# Designing a nanobody against a DUF6876 domain

The target is a DUF6876 domain-containing protein from Pseudomonadota, and the sequence used may be one domain of a larger protein.

Target sequence: MDSSQLKHNMAQFTGTENYYRHVLSRMKYTDGVQFFAENAGGGAYWFLDIVGTELIEIQQSQPFISIKLRAQDNKADISATDGNDSPLYKRHIEFTDCPDGVWEFYLIDGIMLLTREY

The binder is a 126-residue nanobody with three binding loops, CDR1, CDR2 and CDR3.

Starting nanobody: QVQLQESGGGLVMTGGSLRLSCAVSGRSVSDYDVAWFRQAPGKEREFVSGMLGYVGRTYSADSVKDRFTISRDKTKNTVYLQMNSLKPEDTAVYYCAAARLVLKALMEREEKYDYWGQGTQVTVSS

Predicted complex (target, then binder):
């Protein structure tokens, strides 16, 4: 699914009917996040793994985390901020097949969701 | 545990204004999604306006979006509903409600809110 198709389909998620449990952590995620994980490139569960193992640790002191995945030219940068744009986390990804774009998420009380779902 | 207490209701003439307050105790108001609901006699309780705690984004029912504004004062730990251009059909008991996380598409669903105030009566006369 290319970047435009992925963005279009993700815009349909404005809430969730189900919560899914992340296999490597206590993190849960929404229908919209599952759709991203299944359809971004060959799959983006590697991204959920990073959020669920590294960003969830920050949640104890930061109940609200804003996350951006900036993918371009088969590389990506992950950044996370608090509710005031203060930096909390950065990581560079040397190789990914995630479609080009800026993909935006929240992590709230251990739940990963699309920003459009909040 | 969170406790909510509404105030500011009363009798007002058509076209008038009132400001309702929802005092939040026990926890910070910024950590909760807060909404106002209202119930007129013989009717089901309906969503009026809501505010997402972490992002401060607000939503209002179409019937009131041009006349009612939700806001908060973090130093007083209080959520407000400013009601302008009041009409007789706005007569109801107004309730504030809170939950930790209410997703956007579910904000109007009263069963998603865990904490409720006792309500304050608003009566709009002709």

The site spans target loops around T14 to E17 and P63 to F64, strand residues including I108 and I111, and a short helical stretch leading to the last residue, Y118. Numbering is sequential along each chain, rather than following an antibody scheme.

All structures and binding effects described here come from computer modelling, not from experiments. Each variant is made from, and compared with, the best design so far, called the reference.

## 1. Position 33

What does D33->F do in the nanobody's CDR1?

Prediction: The variant ranks lower. In the reference, D33 lies against target Y118 and forms a hydrogen bond with it. Phenylalanine is bulkier and cannot make that bond with its side chain, and the model finds no reliable placement for the variant. A small polar partner for Y118 seems to matter here. The starting design remains the reference.

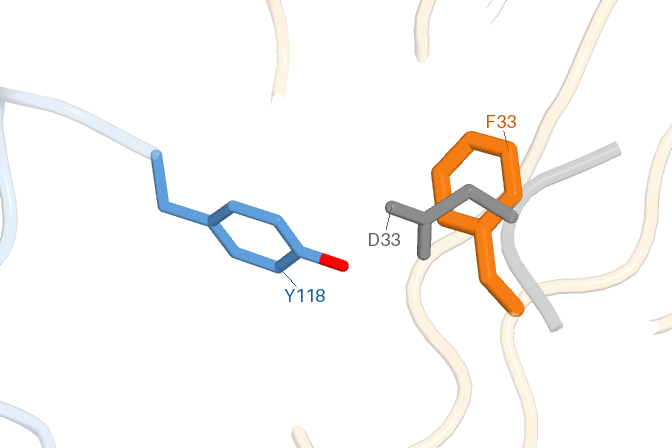
D33->F beside target Y118, with the old side chain in gray, the new one in orange and target residues in blue. Throughout, dashed lines are the polar contacts of just the one model drawn; a bond that most other predictions lack is treated as absent in the text.

## 2. Positions 33 and 101

What happens when D33->F is paired with L101->Y in CDR3?

Prediction: Binding is expected to be weaker. Binder L101 sits on a hydrophobic patch formed by target I108, I111 and Y118, while D33 supplies its hydrogen bond to Y118. With both replaced, the binding mode is uncertain. Since D33->F has that effect alone, this says little about tyrosine at 101. Neither mutation is kept.

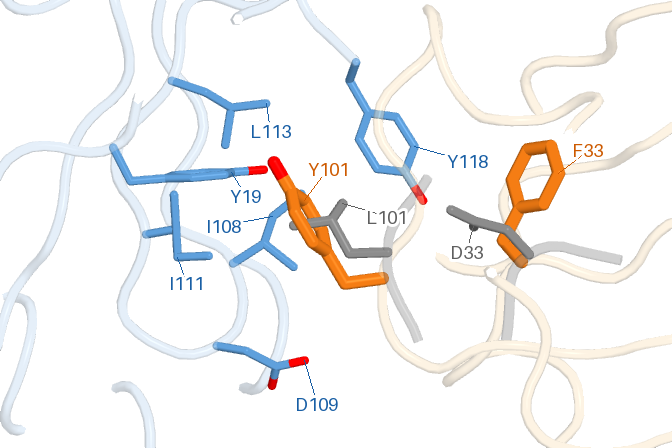
L101->Y and D33->F with target Y19, I108, D109, I111, L113 and Y118.

## 3. Positions 101 and 104

How does the design fare with L101->F and K104->R, both in CDR3?

Prediction: It ranks higher. Binder F101 keeps the leucine's contacts with target I108, I111 and Y118 and also reaches L113, as a broad nonpolar ring might on this patch. Binder R104 preserves the backbone-to-backbone hydrogen bond with target E117 and adds contact with Y118, although its positive charge comes close to that of target R116.

Both residues gain contacts, so the credit cannot be divided. The pair enters the reference.

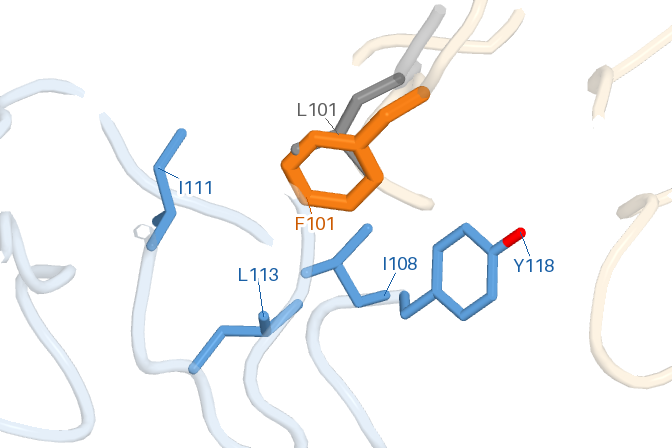
L101->F among target I108, I111, L113 and Y118.

## 4. Positions 54 and 59

What is the effect of Y54->S together with Y59->D in CDR2?

Prediction: The pair is expected to hurt. Binder Y54 covers target P63, F64, I108 and Y118, whereas Y59 only grazes Y118. Serine is too short to cover the same surface, and aspartate swaps a ring for a negative charge. The variant has no dependable pose. Losing the ring at 54 is a plausible cause, but the mutations are not separated, and both are dropped.

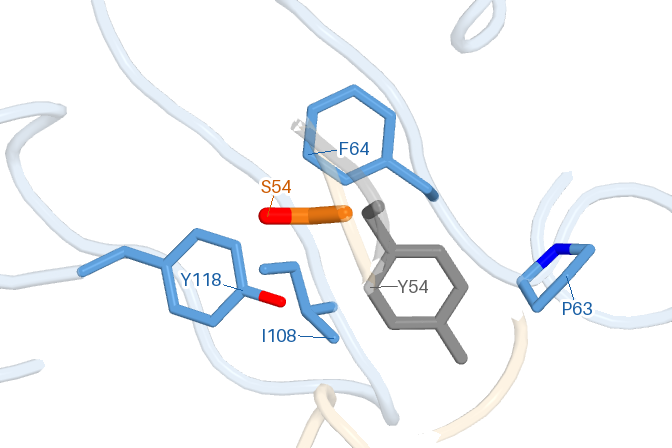
Y54->S with target P63, F64, I108 and Y118, the variant being overlaid on the reference's pose.

## 5. Position 52

What follows from L52->A in CDR2?

Prediction: Predicted binding is stronger. Alanine still touches target Y118, as leucine does, and two hydrogen bonds appear nearby: one from the backbone of binder G53 to Y118, and one from binder Y59 to the backbone of Y118. Removing the branched side chain may let the loop settle more closely around this tyrosine. A52 is carried forward.

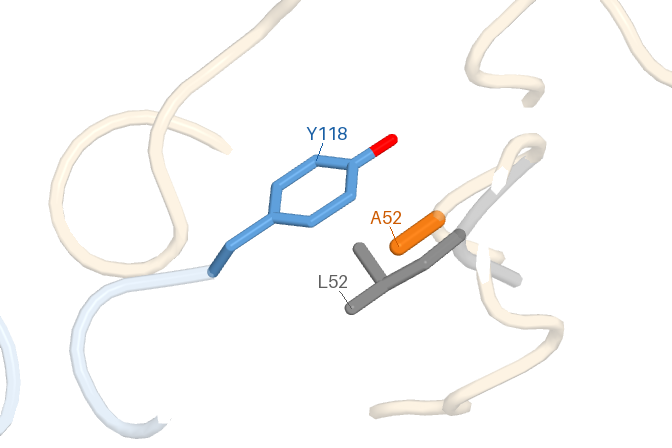
L52->A next to target Y118.

## 6. Position 54

How does Y54->F affect CDR2?

Prediction: The mutation is predicted to be harmless, with about the same rank. Binder F54 meets target P63, F64, I108 and Y118 just as the tyrosine does. The hydrogen bond to Y118 also survives, because it comes from the binder's backbone. The hydroxyl therefore appears dispensable. With no gain, the reference keeps Y54.

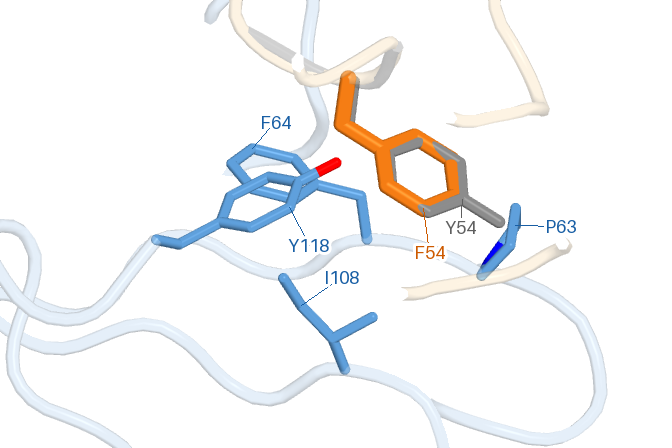
Y54->F against target P63, F64, I108 and Y118.

## 7. Position 52

What does A52->G do in CDR2?

Prediction: This variant ranks lower. The methyl group of binder A52 rests on target Y118, while glycine, which has no side chain, makes only faint contact. Glycine may also leave the loop more flexible. The position seems to need some side chain against Y118, and A52 stays.

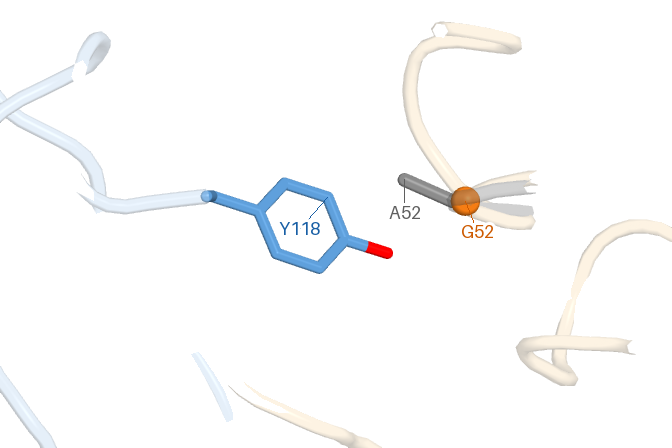
A52->G next to target Y118.

## 8. Position 34

What is the effect of V34->I in CDR1?

Prediction: The ranking is essentially unchanged. Neither valine nor isoleucine at this binder position makes lasting contact with the target. Elsewhere, binder R104 comes near the like-charged target R116, with no evident net cost. The mutation is not adopted.

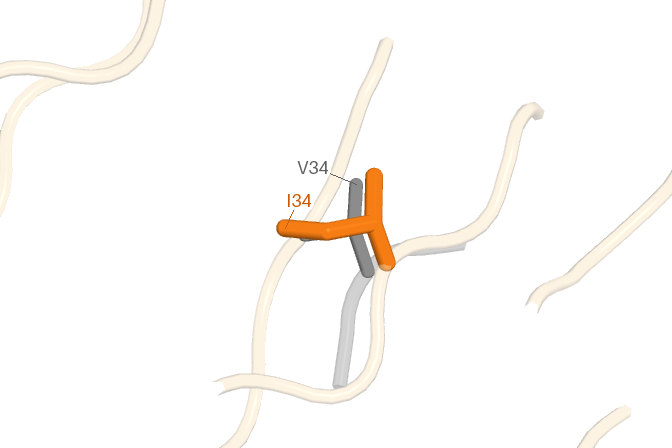
V34->I, with no target residue close enough to be drawn.

## 9. Position 101

How does the design respond to F101->P in CDR3?

Prediction: Predicted binding is much weaker. Binder F101 spans target I108, I111, L113 and Y118, and with proline the model cannot place the nanobody convincingly. Proline has little reach, lacks a backbone NH and restricts the chain's shape, so it probably both uncovers the patch and distorts CDR3. F101 remains.

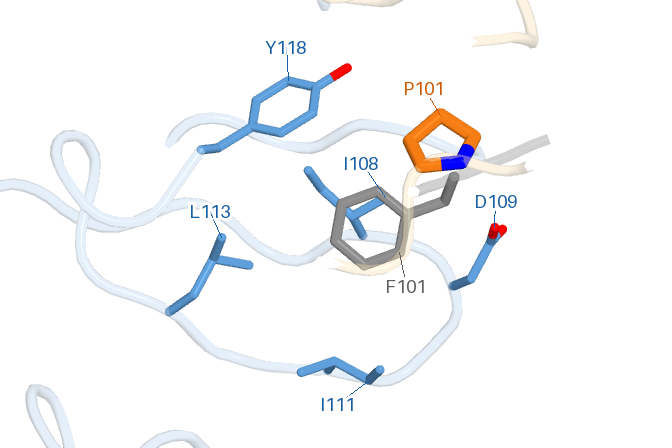
F101->P with target I108, D109, I111, L113 and Y118.

## 10. Positions 33 and 59

What happens with D33->F in CDR1 and Y59->S in CDR2?

Prediction: The combination ranks far lower. In the reference, both binder residues form hydrogen bonds with target Y118, Y59 doing so with its backbone. Phenylalanine cannot replace the first bond, and serine is probably too short for the second. No trustworthy pose emerges. The result agrees with the earlier D33->F variants, but the share due to S59 is unknown. Both mutations are discarded.

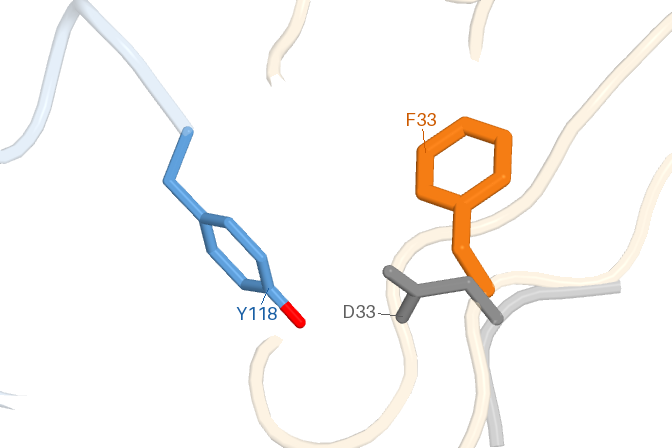
D33->F beside target Y118.

## 11. Positions 101 and 102

What do F101->L and V102->K do together in CDR3?

Prediction: They are predicted to be very harmful. Leucine offers less surface than binder F101 to target I108, I111, L113 and Y118. Lysine puts a long, charged side chain where binder V102 just brushes Y118. The variant's placement is uncertain.

The starting design holds a pose with L101, which casts suspicion on K102 or on the combination, though neither mutation is tested alone. The reference is unchanged.

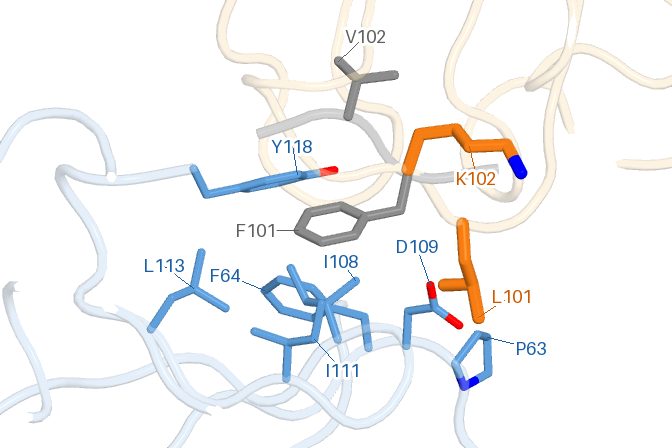
F101->L and V102->K with target P63, F64, I108, D109, I111, L113 and Y118.

## 12. Positions 101 and 104

How do F101->M and R104->K compare with the reference's CDR3?

Prediction: Binding is expected to be weaker. Binder M101 touches the same target residues as the ring: I108, I111, L113 and Y118. Binder K104 keeps the backbone hydrogen bond with target E117 but trades contact with Y118 for T14. Binder R100 also gains a salt bridge with target D109.

The contacts alone do not explain the drop. A flexible methionine may fit less snugly than a ring, or arginine's contact with Y118 may matter. F101 and R104 stay.

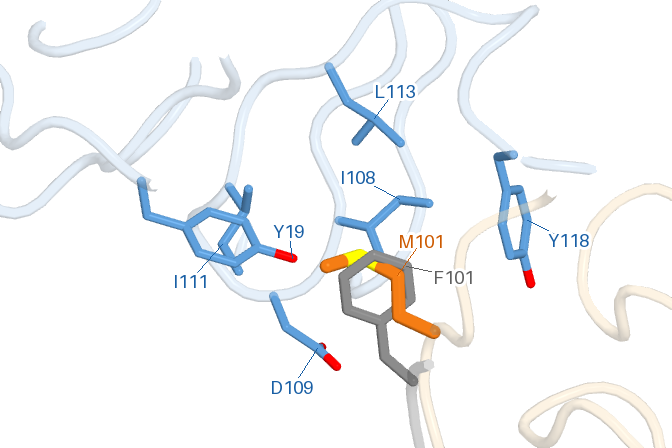
F101->M with target Y19, I108, D109, I111, L113 and Y118.

## 13. Position 99

What does A99->V do near the start of CDR3?

Prediction: It is expected to help. Neither residue makes steady contact with the target, but binder L103, further along the loop, now reaches target T30. The effect is presumably indirect, with the larger, branched valine supporting a favorable CDR3 shape. V99 joins the reference.

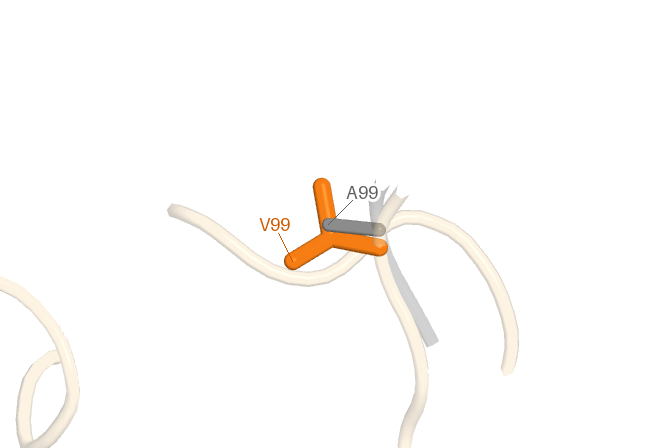
A99->V, with no target residue near enough to be shown.

## 14. Positions 52 and 54

What results from combining A52->K and Y54->H in CDR2?

Prediction: The variant ranks higher. Binder K52 maintains contact with target Y118, perhaps by laying its slender chain along the ring. Binder H54 still meets target P63, F64 and Y118 but no longer I108, and the backbone hydrogen bonds from binder positions 53 and 54 to Y118 disappear.

The gains lie in CDR3. Binder L103 touches target G15, R104 touches target T14, and A105 forms a backbone-to-backbone hydrogen bond with T14. The nanobody may be sitting slightly differently, in a way that suits this target loop. Neither mutation can be credited alone, and both are carried forward.

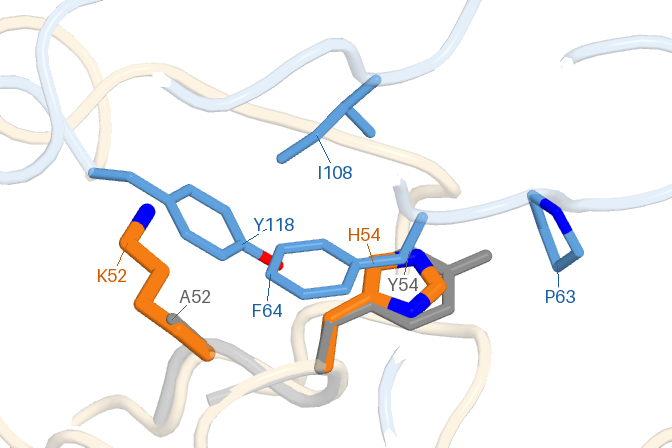
Y54->H and A52->K with target P63, F64, I108 and Y118.

## 15. Position 52

What is the effect of K52->W in CDR2?

Prediction: Predicted binding is far weaker. Tryptophan still touches target Y118, but its neighbors lose their hold. Binder R57 gives up a hydrogen bond to the backbone of target T115, and binder Y59 loses both its packing against Y118 and its bond to that residue's backbone. A new bond from binder R104 to the backbone of Y118 does not compensate.

Given the results with leucine, alanine, glycine and lysine, this position seems to need a side chain but to have little room for width. K52 is retained.

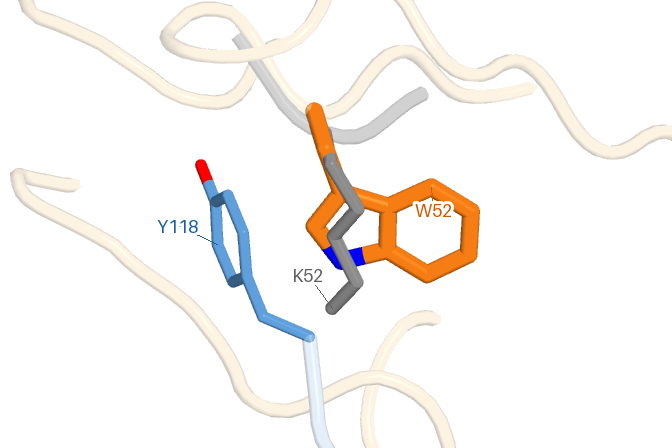
K52->W next to target Y118.

## What does this target want from a binder?

The best design overall is variant 14, which carries L52->K, Y54->H, A99->V, L101->F and K104->R. It ranks far higher than the start, and its interface is modelled with confidence.

Final nanobody: QVQLQESGGGLVMTGGSLRLSCAVSGRSVSDYDVAWFRQAPGKEREFVSGMKGHVGRTYSADSVKDRFTISRDKTKNTVYLQMNSLKPEDTAVYYCAAVRFVLRALMEREEKYDYWGQGTQVTVSS

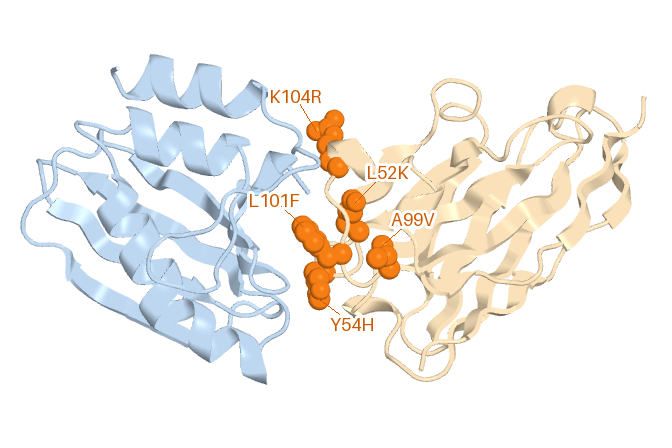
The whole final complex, with the target in pale blue, the binder in pale orange and side chains that differ from the start as orange spheres.

The predictions favor a binder that surrounds target Y118 with both packing and hydrogen bonds. Binder D33, R57 and Y59 supply the bonds, while K52, H54, V55, F101 and R104 lie against it. Position 52 does best with a small or slender side chain, such as alanine, or lysine alongside H54.

Two neighboring hydrophobic surfaces appear to suit rings: phenylalanine at binder position 101 for target I108, I111 and L113, and tyrosine, phenylalanine or histidine at 54 for target P63 and F64.

The rest of CDR3 extends the modelled interface, with V99 apparently helping from behind. Binder L103 nestles among target G15, T16, Y19, T30, L113 and E117, and the backbones of R104 and A105 pair with target E117 and T14. Binder L106 touches target E17 and R109 forms a salt bridge with it. Of these contacting positions, only 104 is varied.

The predictions argue against phenylalanine at 33, glycine or tryptophan at 52, and proline at 101. They also disfavor S54 with D59, L101 with K102, and M101 with K104, although those verdicts apply only to the pairs.